The binder covered a partly aromatic surface on a type III secretion system chaperone from Erwiniaceae, formed by helices and neighboring loops. All structures and binding outcomes here were computed, and none was measured.

Target sequence: MSTSLSSALIPLFNYLRLTPEVRGDEEAFELVMWSDLSLRLLHYPGNHITFSCLLPFRTADDITTELLWEFLQANLMNEDFPPIVLAASANSNEIVVWSRLPMNAADPQALIALYENIAFYTHALGQRLGIISQRLPDEVGA

Starting minibinder, 90 residues: MELLKNMLREFIARVDSGEEVPFGYIQPVMIYVRHFAKEIEAMGEERLVRYASSFIEMFENLEELDEEIIQEFKSLAEEMLRLIKEVEAR

The two are predicted to dock like this:
Amino acid sequence: MSTSLSSALIPLFNYLRLTPEVRGDEEAFELVMWSDLSLRLLHYPGNHITFSCLLPFRTADDITTELLWEFLQANLMNEDFPPIVLAASANSNEIVVWSRLPMNAADPQALIALYENIAFYTHALGQRLGIISQRLPDEVGA
Amino acid sequence: MELLKNMLREFIARVDSGEEVPFGYIQPVMIYVRHFAKEIEAMGEERLVRYASSFIEMFENLEELDEEIIQEFKSLAEEMLRLIKEVEAR
Repeated sequence: MSTSLSSALIPLFNYLRLTPEVRGDEEAFELVMWSDLSLRLLHYPGNHITFSCLLPFRTADDITTELLWEFLQANLMNEDFPPIVLAASANSNEIVVWSRLPMNAADPQALIALYENIAFYTHALGQRLGIISQRLPDEVGA
Repeated sequence: MELLKNMLREFIARVDSGEEVPFGYIQPVMIYVRHFAKEIEAMGEERLVRYASSFIEMFENLEELDEEIIQEFKSLAEEMLRLIKEVEAR
């Protein structure tokens, strides 16, 4: 059965306590996560929902060997499904965190679980990149 | 596991500061607890698993947020943090 993006996302909107204005023909939604990062929800490619978040960094010098190693470790095949991909943009100083869920597998639990995972990874990476400040560091005064 | 401990510390500090604790601030804590659930189980402390499960369950059943409920979330966060540190010190 073909399902509109807006209909498929209703359980996620309810989980987030959001009531967006919906026309029914939307191909994309944009949500602001608690981290203040934007999450794009795209009906792309056909019959899939792509979750995508861009994390800008100021310069390529902010990308260290240690960060790259952590980046690769985060991409390690694990029990998470669907897998979340951390990629570097080819044309800008941005880390792309994305995943994809087929529409026919987009039940409420799957949508919420994917959102939670992306929100976690983007928050953790955002803090690592200095885009999201720590509110109370565990080494105050150090 | 350091990420989880930091999130728990930040949440406890937020509640202790007297600042407003909206639903959107508790959700990330729950997301972190759920993300580390398998590592929590692997630590082998049943009390920690129960506190983590209680936090998640209480969040999933949350309808209205008030001060009493916020203090209950804080108490669970404090117990989880204490036990994580205790197990790591063994």

At the start, the binder's second helix made most of the contacts. Its I31, Y32, H35 and F36 gathered around target F120, while R34 and K38 formed salt bridges with target E116 and E79. Binder P28 lay against target W34, Q27 against target Y15, and F23 against target R17. A script chose the substitutions, and each variant was compared with the template, meaning the best design up to that point.

## Variant 1

G24D/Y25A/E63M was predicted to boost binding and became the template. The contacts did not explain the gain. Position 24 only grazed target W34 before and after, position 63 likewise grazed target R17, and neither tyrosine nor alanine at 25 engaged the target consistently. Binder Q27 even lost its contact with target Y15.

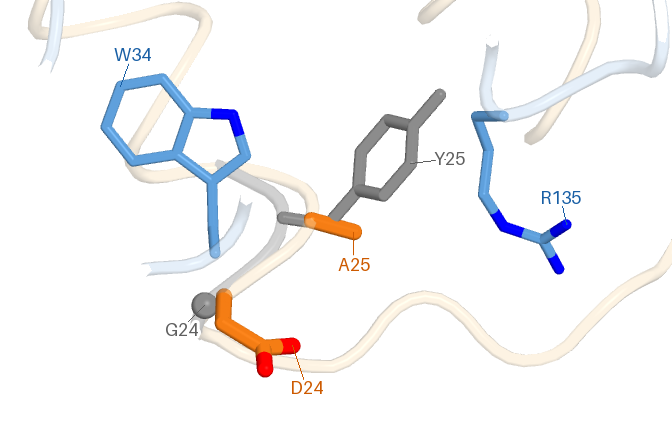
Y25A and G24D are shown with target W34 and R135, with old side chains in gray, new ones in orange and target residues in blue. These views use one predicted model apiece and draw its polar contacts as dashes; the text counts only contacts that most of the models share.

## Variant 2

A13F/A25Y/H35R was inferior by the score. In the first helix, F13 reached target R135 and P137, while the restored Y25 found no lasting partner. R35 kept the histidine's contacts with target F120 and Y121, adding a salt bridge to D80 and hydrogen bonds to N117 and Y121. The cost of burying a charged group may have offset these gains, but no single substitution could be blamed.

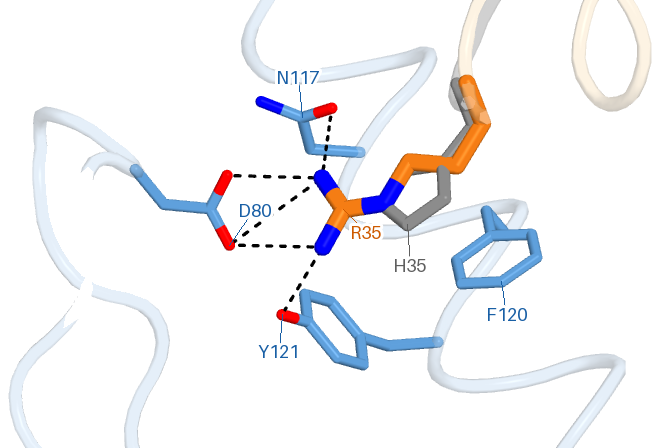
H35R is shown with target D80, N117, F120 and Y121.

## Variant 3

With F23A/I31F/F36M, predicted binding was far weaker, and the model could not place the binder reliably. In the template, F23 had rested on target R17, I31 on W34, E116 and F120, and F36 on F120. Removing two aromatic rings while adding one at a central position plausibly spoiled the fit.

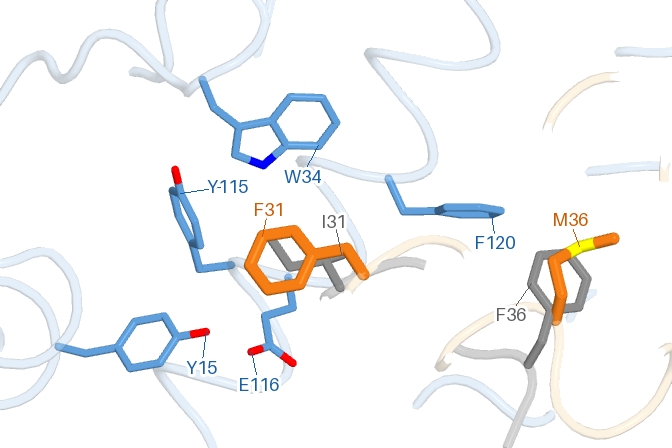
I31F and F36M are shown with target Y15, W34, Y115, E116 and F120.

## Variant 4

R14K/P28T/M63I was computed to be unfavorable. Binder R14 had sat near the similarly charged target R135, whereas K14 formed a salt bridge with target D138 and touched L136. T28 kept the proline's contact with target W34 and also reached L136, and the I63 backbone hydrogen-bonded to target R17. Binder I31 lost W34, but the mostly added contacts offered no clear reason for the decline.

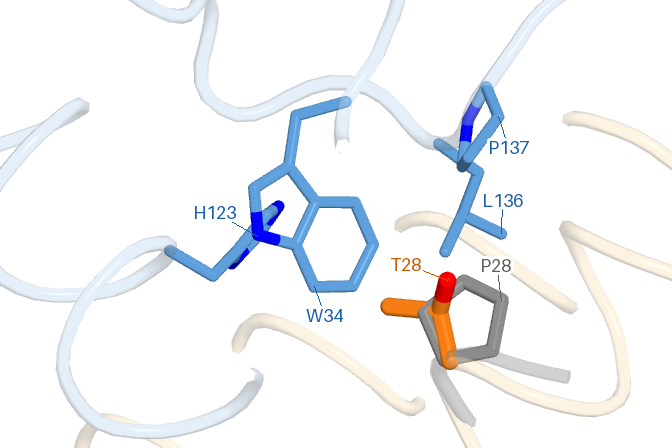
P28T is shown with target W34, H123, L136 and P137.

## Variant 5

A25Y/P28L was far more likely to bind, by the model, and became the template. Y25 now lay against target W34, and L28 spanned W34 and H123, where proline had reached only W34. Binder D24 also settled against W34, although I31 left it. Binder E10 gained a hydrogen bond to target Q127, and Q27 gained one to the backbone of target Y15.

Leucine offers a larger nonpolar surface than proline and, unlike it, can donate a backbone hydrogen bond within a helix. Since Y25 had made no lasting contact in the earlier designs with proline at 28, the two substitutions may have worked together to enclose the tryptophan.

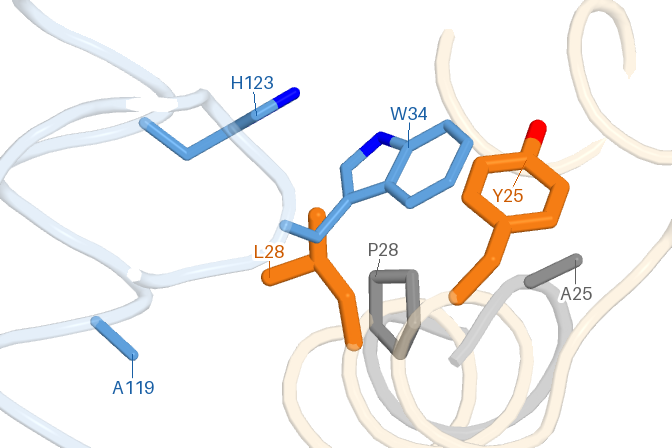
P28L and A25Y are shown with target W34, A119 and H123.

## Variant 6

E10K/Q27K/M30Y was predicted to diminish binding sharply and left no trustworthy model of the complex. The lysines replaced the residues that had hydrogen-bonded to target Q127 and the Y15 backbone, and the charge reversal at 10 may have been unwelcome near target R135. M30 had only skimmed target Y15 and E116, so the role of the bulkier tyrosine was unclear.

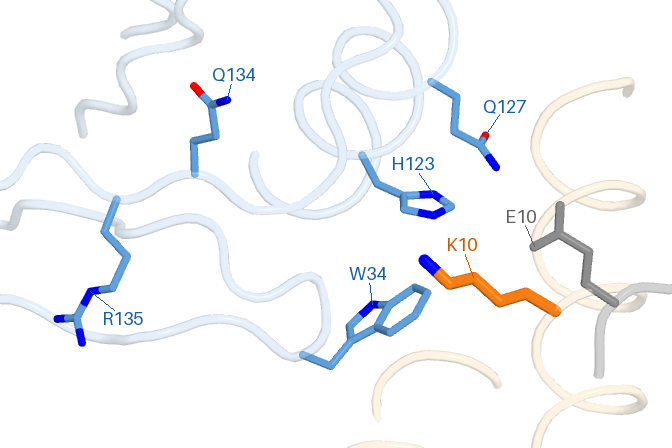
E10K is shown with target W34, H123, Q127, Q134 and R135.

## Variant 7

A37S/M63E left predicted binding about the same, and the template was kept. Position 37 stayed out of the interface with either residue. Loop position 63 hydrogen-bonded to target R17 through its backbone, which probably explained why glutamate served as well as methionine. This also suggested that E63M had contributed little to the first variant's gain.

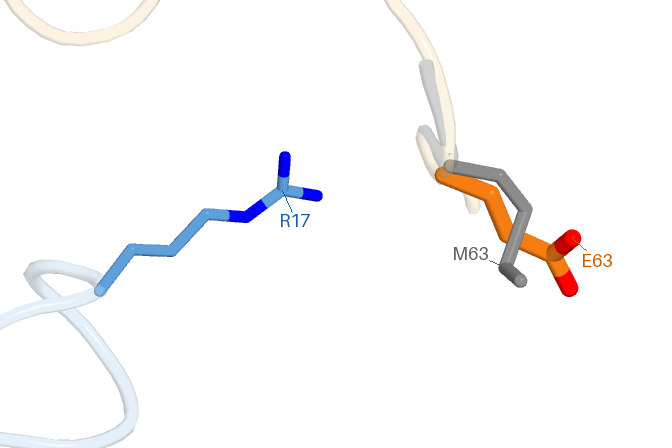
M63E is shown with target R17.

## Variant 8

P22S/F23Y was less likely to bind, by the model. Y23 remained against target R17 and added a hydrogen bond to the Y15 backbone. However, serine gave up the contact that loop residue P22 had made with target W34, and binder Y25 lost W34 too. The rigid proline may have helped arrange this part of the binder around the tryptophan.

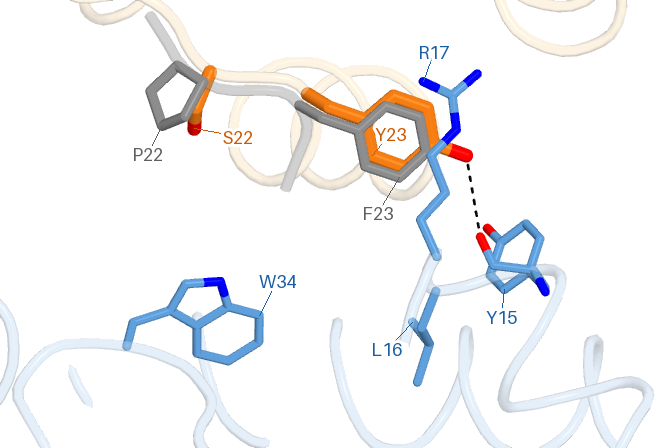
F23Y and P22S are shown with target Y15, L16, R17 and W34.

## Variant 9

Predicted binding was weaker with D24Q/M30F. D24 had rested against target W34, but Q24 only brushed target L16, and binder Y25 again came away from W34. F30 stayed as marginal to target Y15 and E116 as the methionine had been. Thinner coverage of the tryptophan was the likeliest explanation.

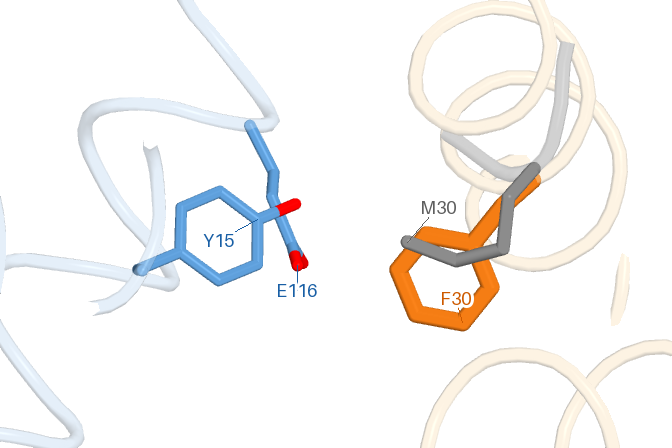
M30F is shown with target Y15 and E116.

## Variant 10

L3Y/M7E/L28Q was inferior by the score. Y3 made firmer contact with target A124 than leucine had, and position 7 remained at the edge of target H123. Q28 still touched target W34 and H123, though a polar amide probably suited those rings less well than leucine. The first helix also lost the hydrogen bond from E10 to target Q127 and the contact between A13 and target R135.

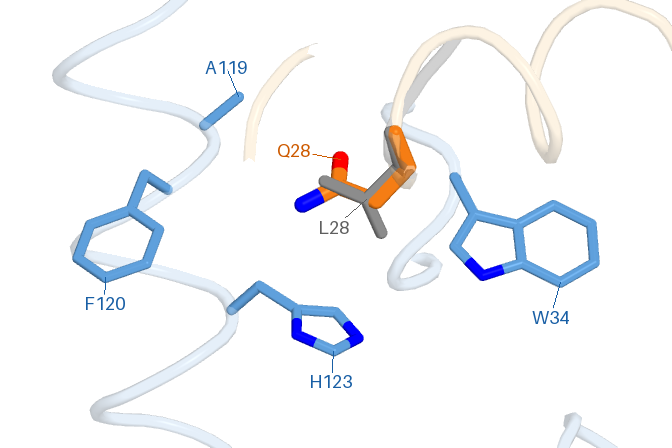
L28Q is shown with target W34, A119, F120 and H123.

## Variant 11

E10L/F23Y was predicted to diminish binding. L10 touched target Q134 and L136, but its side chain could not replace the glutamate's hydrogen bond to Q127. Binder A13 and E19 both lost hold of target R135. Y23 again bonded to the target Y15 backbone, and again that extra bond came without an overall gain.

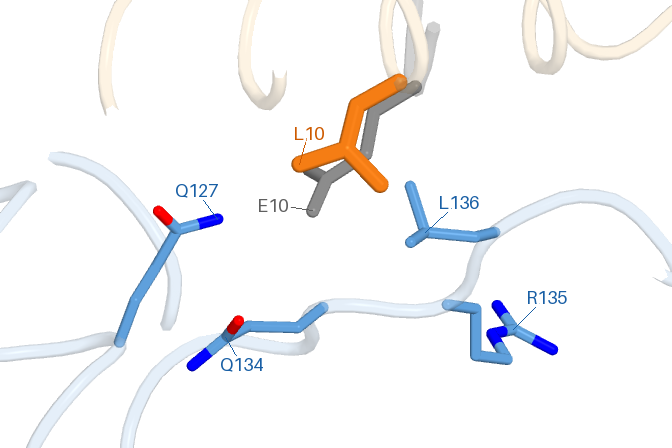
E10L is shown with target Q127, Q134, R135 and L136.

## Variant 12

Q27W/Y32W was computed to be highly unfavorable, and the binder's position became uncertain. Q27 had both touched and hydrogen-bonded to target Y15, while Y32 had lain against target F120 and H123 and hydrogen-bonded to the histidine. Two large indole rings may have been unable to fit these sites or preserve their polar contacts.

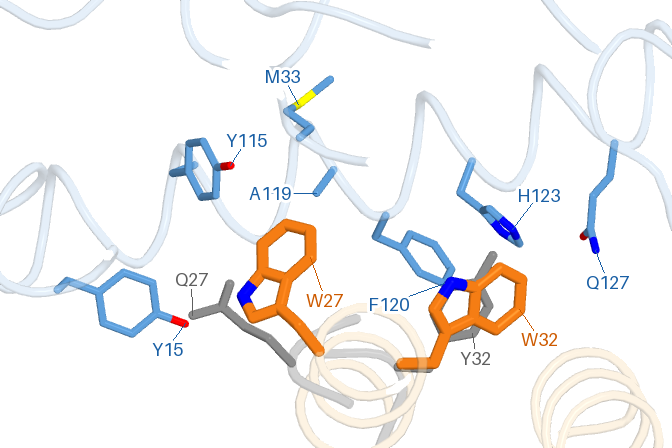
Y32W and Q27W are shown with target Y15, M33, Y115, A119, F120, H123 and Q127.

## Variant 13

E10M/A13E/Y32W was far inferior by the score. W32 covered target F120, H123 and A124, but lacked the tyrosine's hydrogen bond to H123. M10 kept target Q134 and lost the bond to Q127. Despite its complementary charge, E13 did not retain the alanine's contact with target R135, and the salt bridge from binder E19 to R135 disappeared. These combined polar losses probably outweighed the wider aromatic contact.

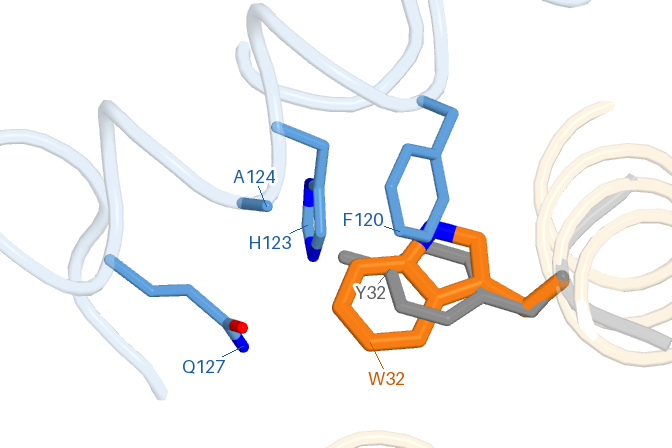
Y32W is shown with target F120, H123, A124 and Q127.

## Variant 14

M7L/Y25K was less likely to bind, by the model. Position 7 scarcely met target H123 with either side chain. K25 abandoned the tyrosine's contact with target W34, and binder Q27 lost its hydrogen bond to the target Y15 backbone. The pattern suggested that a ring at 25 was useful once leucine occupied 28.

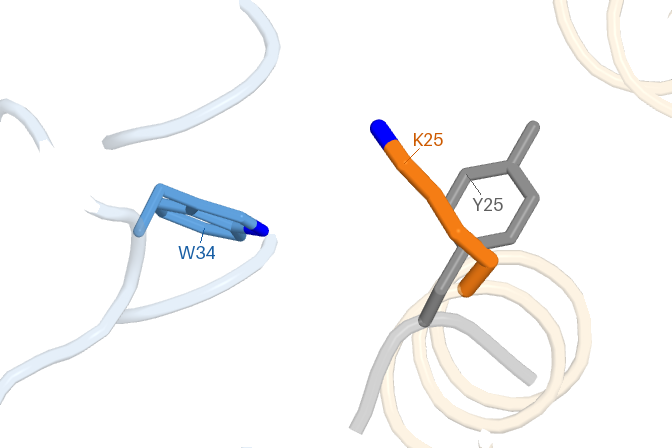
Y25K is shown with target W34.

## Variant 15

For A13I/D24T/I31Y, predicted binding was much weaker, and no dependable binding arrangement emerged. A13 had touched target R135, D24 had touched W34, and I31 had sat against E116 and F120. As in variant 3, an aromatic ring at 31 accompanied the loss of a reliable complex. This hinted at limited room there, although both variants carried other substitutions.

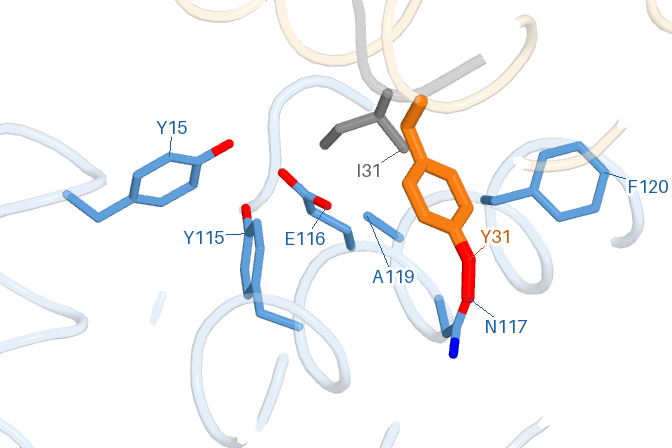
I31Y is shown with target Y15, Y115, E116, N117, A119 and F120.

## Variant 16

F23K/Y25F/L28F was predicted to diminish binding greatly. K23 put a positive charge beside target R17, where phenylalanine had packed, and the backbone hydrogen bond from binder M63 to R17 vanished. F25 still met target W34, and F28 extended the leucine's contacts to target M33 and A119. Repulsion at R17 was a plausible cause, though the larger ring at 28 may also have strained the fit.

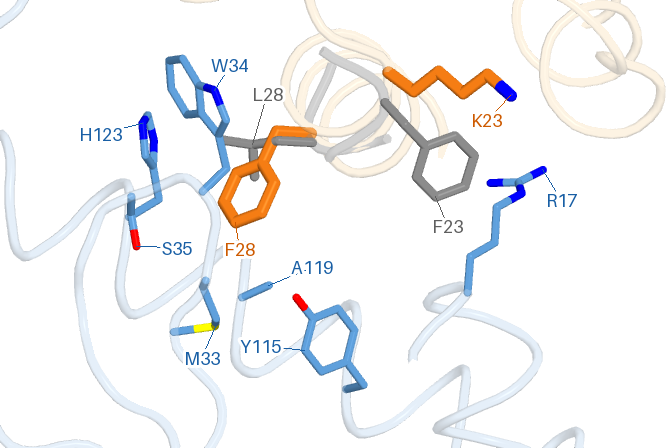
L28F and F23K are shown with target R17, M33, W34, S35, Y115, A119 and H123.

## Variant 17

E19K/P22N/R34K was far less likely to bind, by the model. Binder K34 preserved the arginine's salt bridge with target E116, so the damage more probably arose in the loop. There, the charge reversal at 19 removed the salt bridge with target R135, and N22 lost the proline's contact with target W34. Binder D24 slipped off W34 as well.

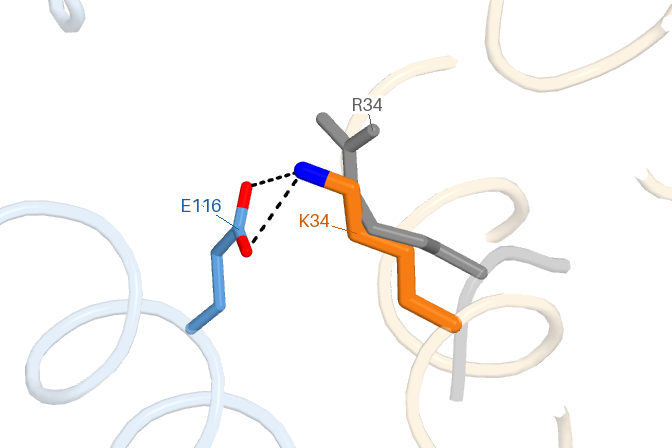
R34K is shown with target E116.

## The resulting design

Variant 5 was the best design overall, with a confidently modelled interface and far stronger predicted binding than the start. It carried G24D/P28L/E63M, with position 25 returned to its original tyrosine.

Final sequence: MELLKNMLREFIARVDSGEEVPFDYIQLVMIYVRHFAKEIEAMGEERLVRYASSFIEMFENLMELDEEIIQEFKSLAEEMLRLIKEVEAR

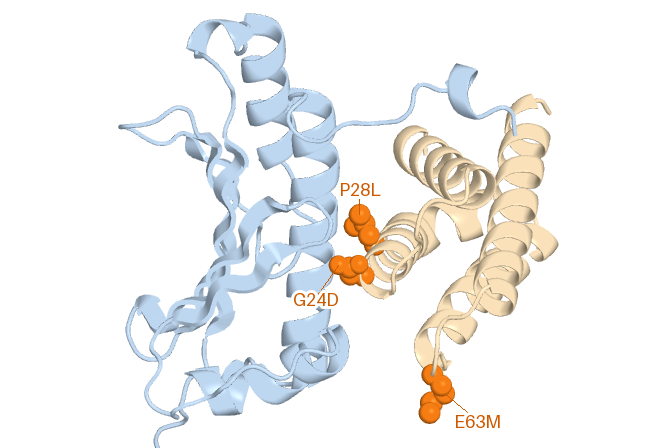
The whole final complex is shown with the target in pale blue, the binder in pale orange and the side chains that differ from the start as orange spheres.

## What the target wanted

The predictions favored close coverage of two aromatic target residues. W34 was best served by a rigid proline at binder position 22, aspartate at 24, tyrosine at 25 and a medium-sized nonpolar leucine at 28, which also reached target H123. Target F120 was covered by the aliphatic I31 and the rings of Y32, H35 and F36.

Around this core, the model favored hydrogen bonds from binder E10 to target Q127, Q27 to the Y15 backbone and Y32 to H123. It also favored an acidic residue at 19 for target R135, a basic one at 34 for target E116, and phenylalanine at 23 against target R17. Positions 37 and 63 appeared tolerant.

The predictions argued against lysine near target R17 or R135, aromatic rings at binder position 31, tryptophan at 32, and substitutions that uncovered target W34. Because every variant combined substitutions, these single-position preferences remained inferences. Added contacts alone did not ensure stronger predicted binding, particularly when existing ones were lost.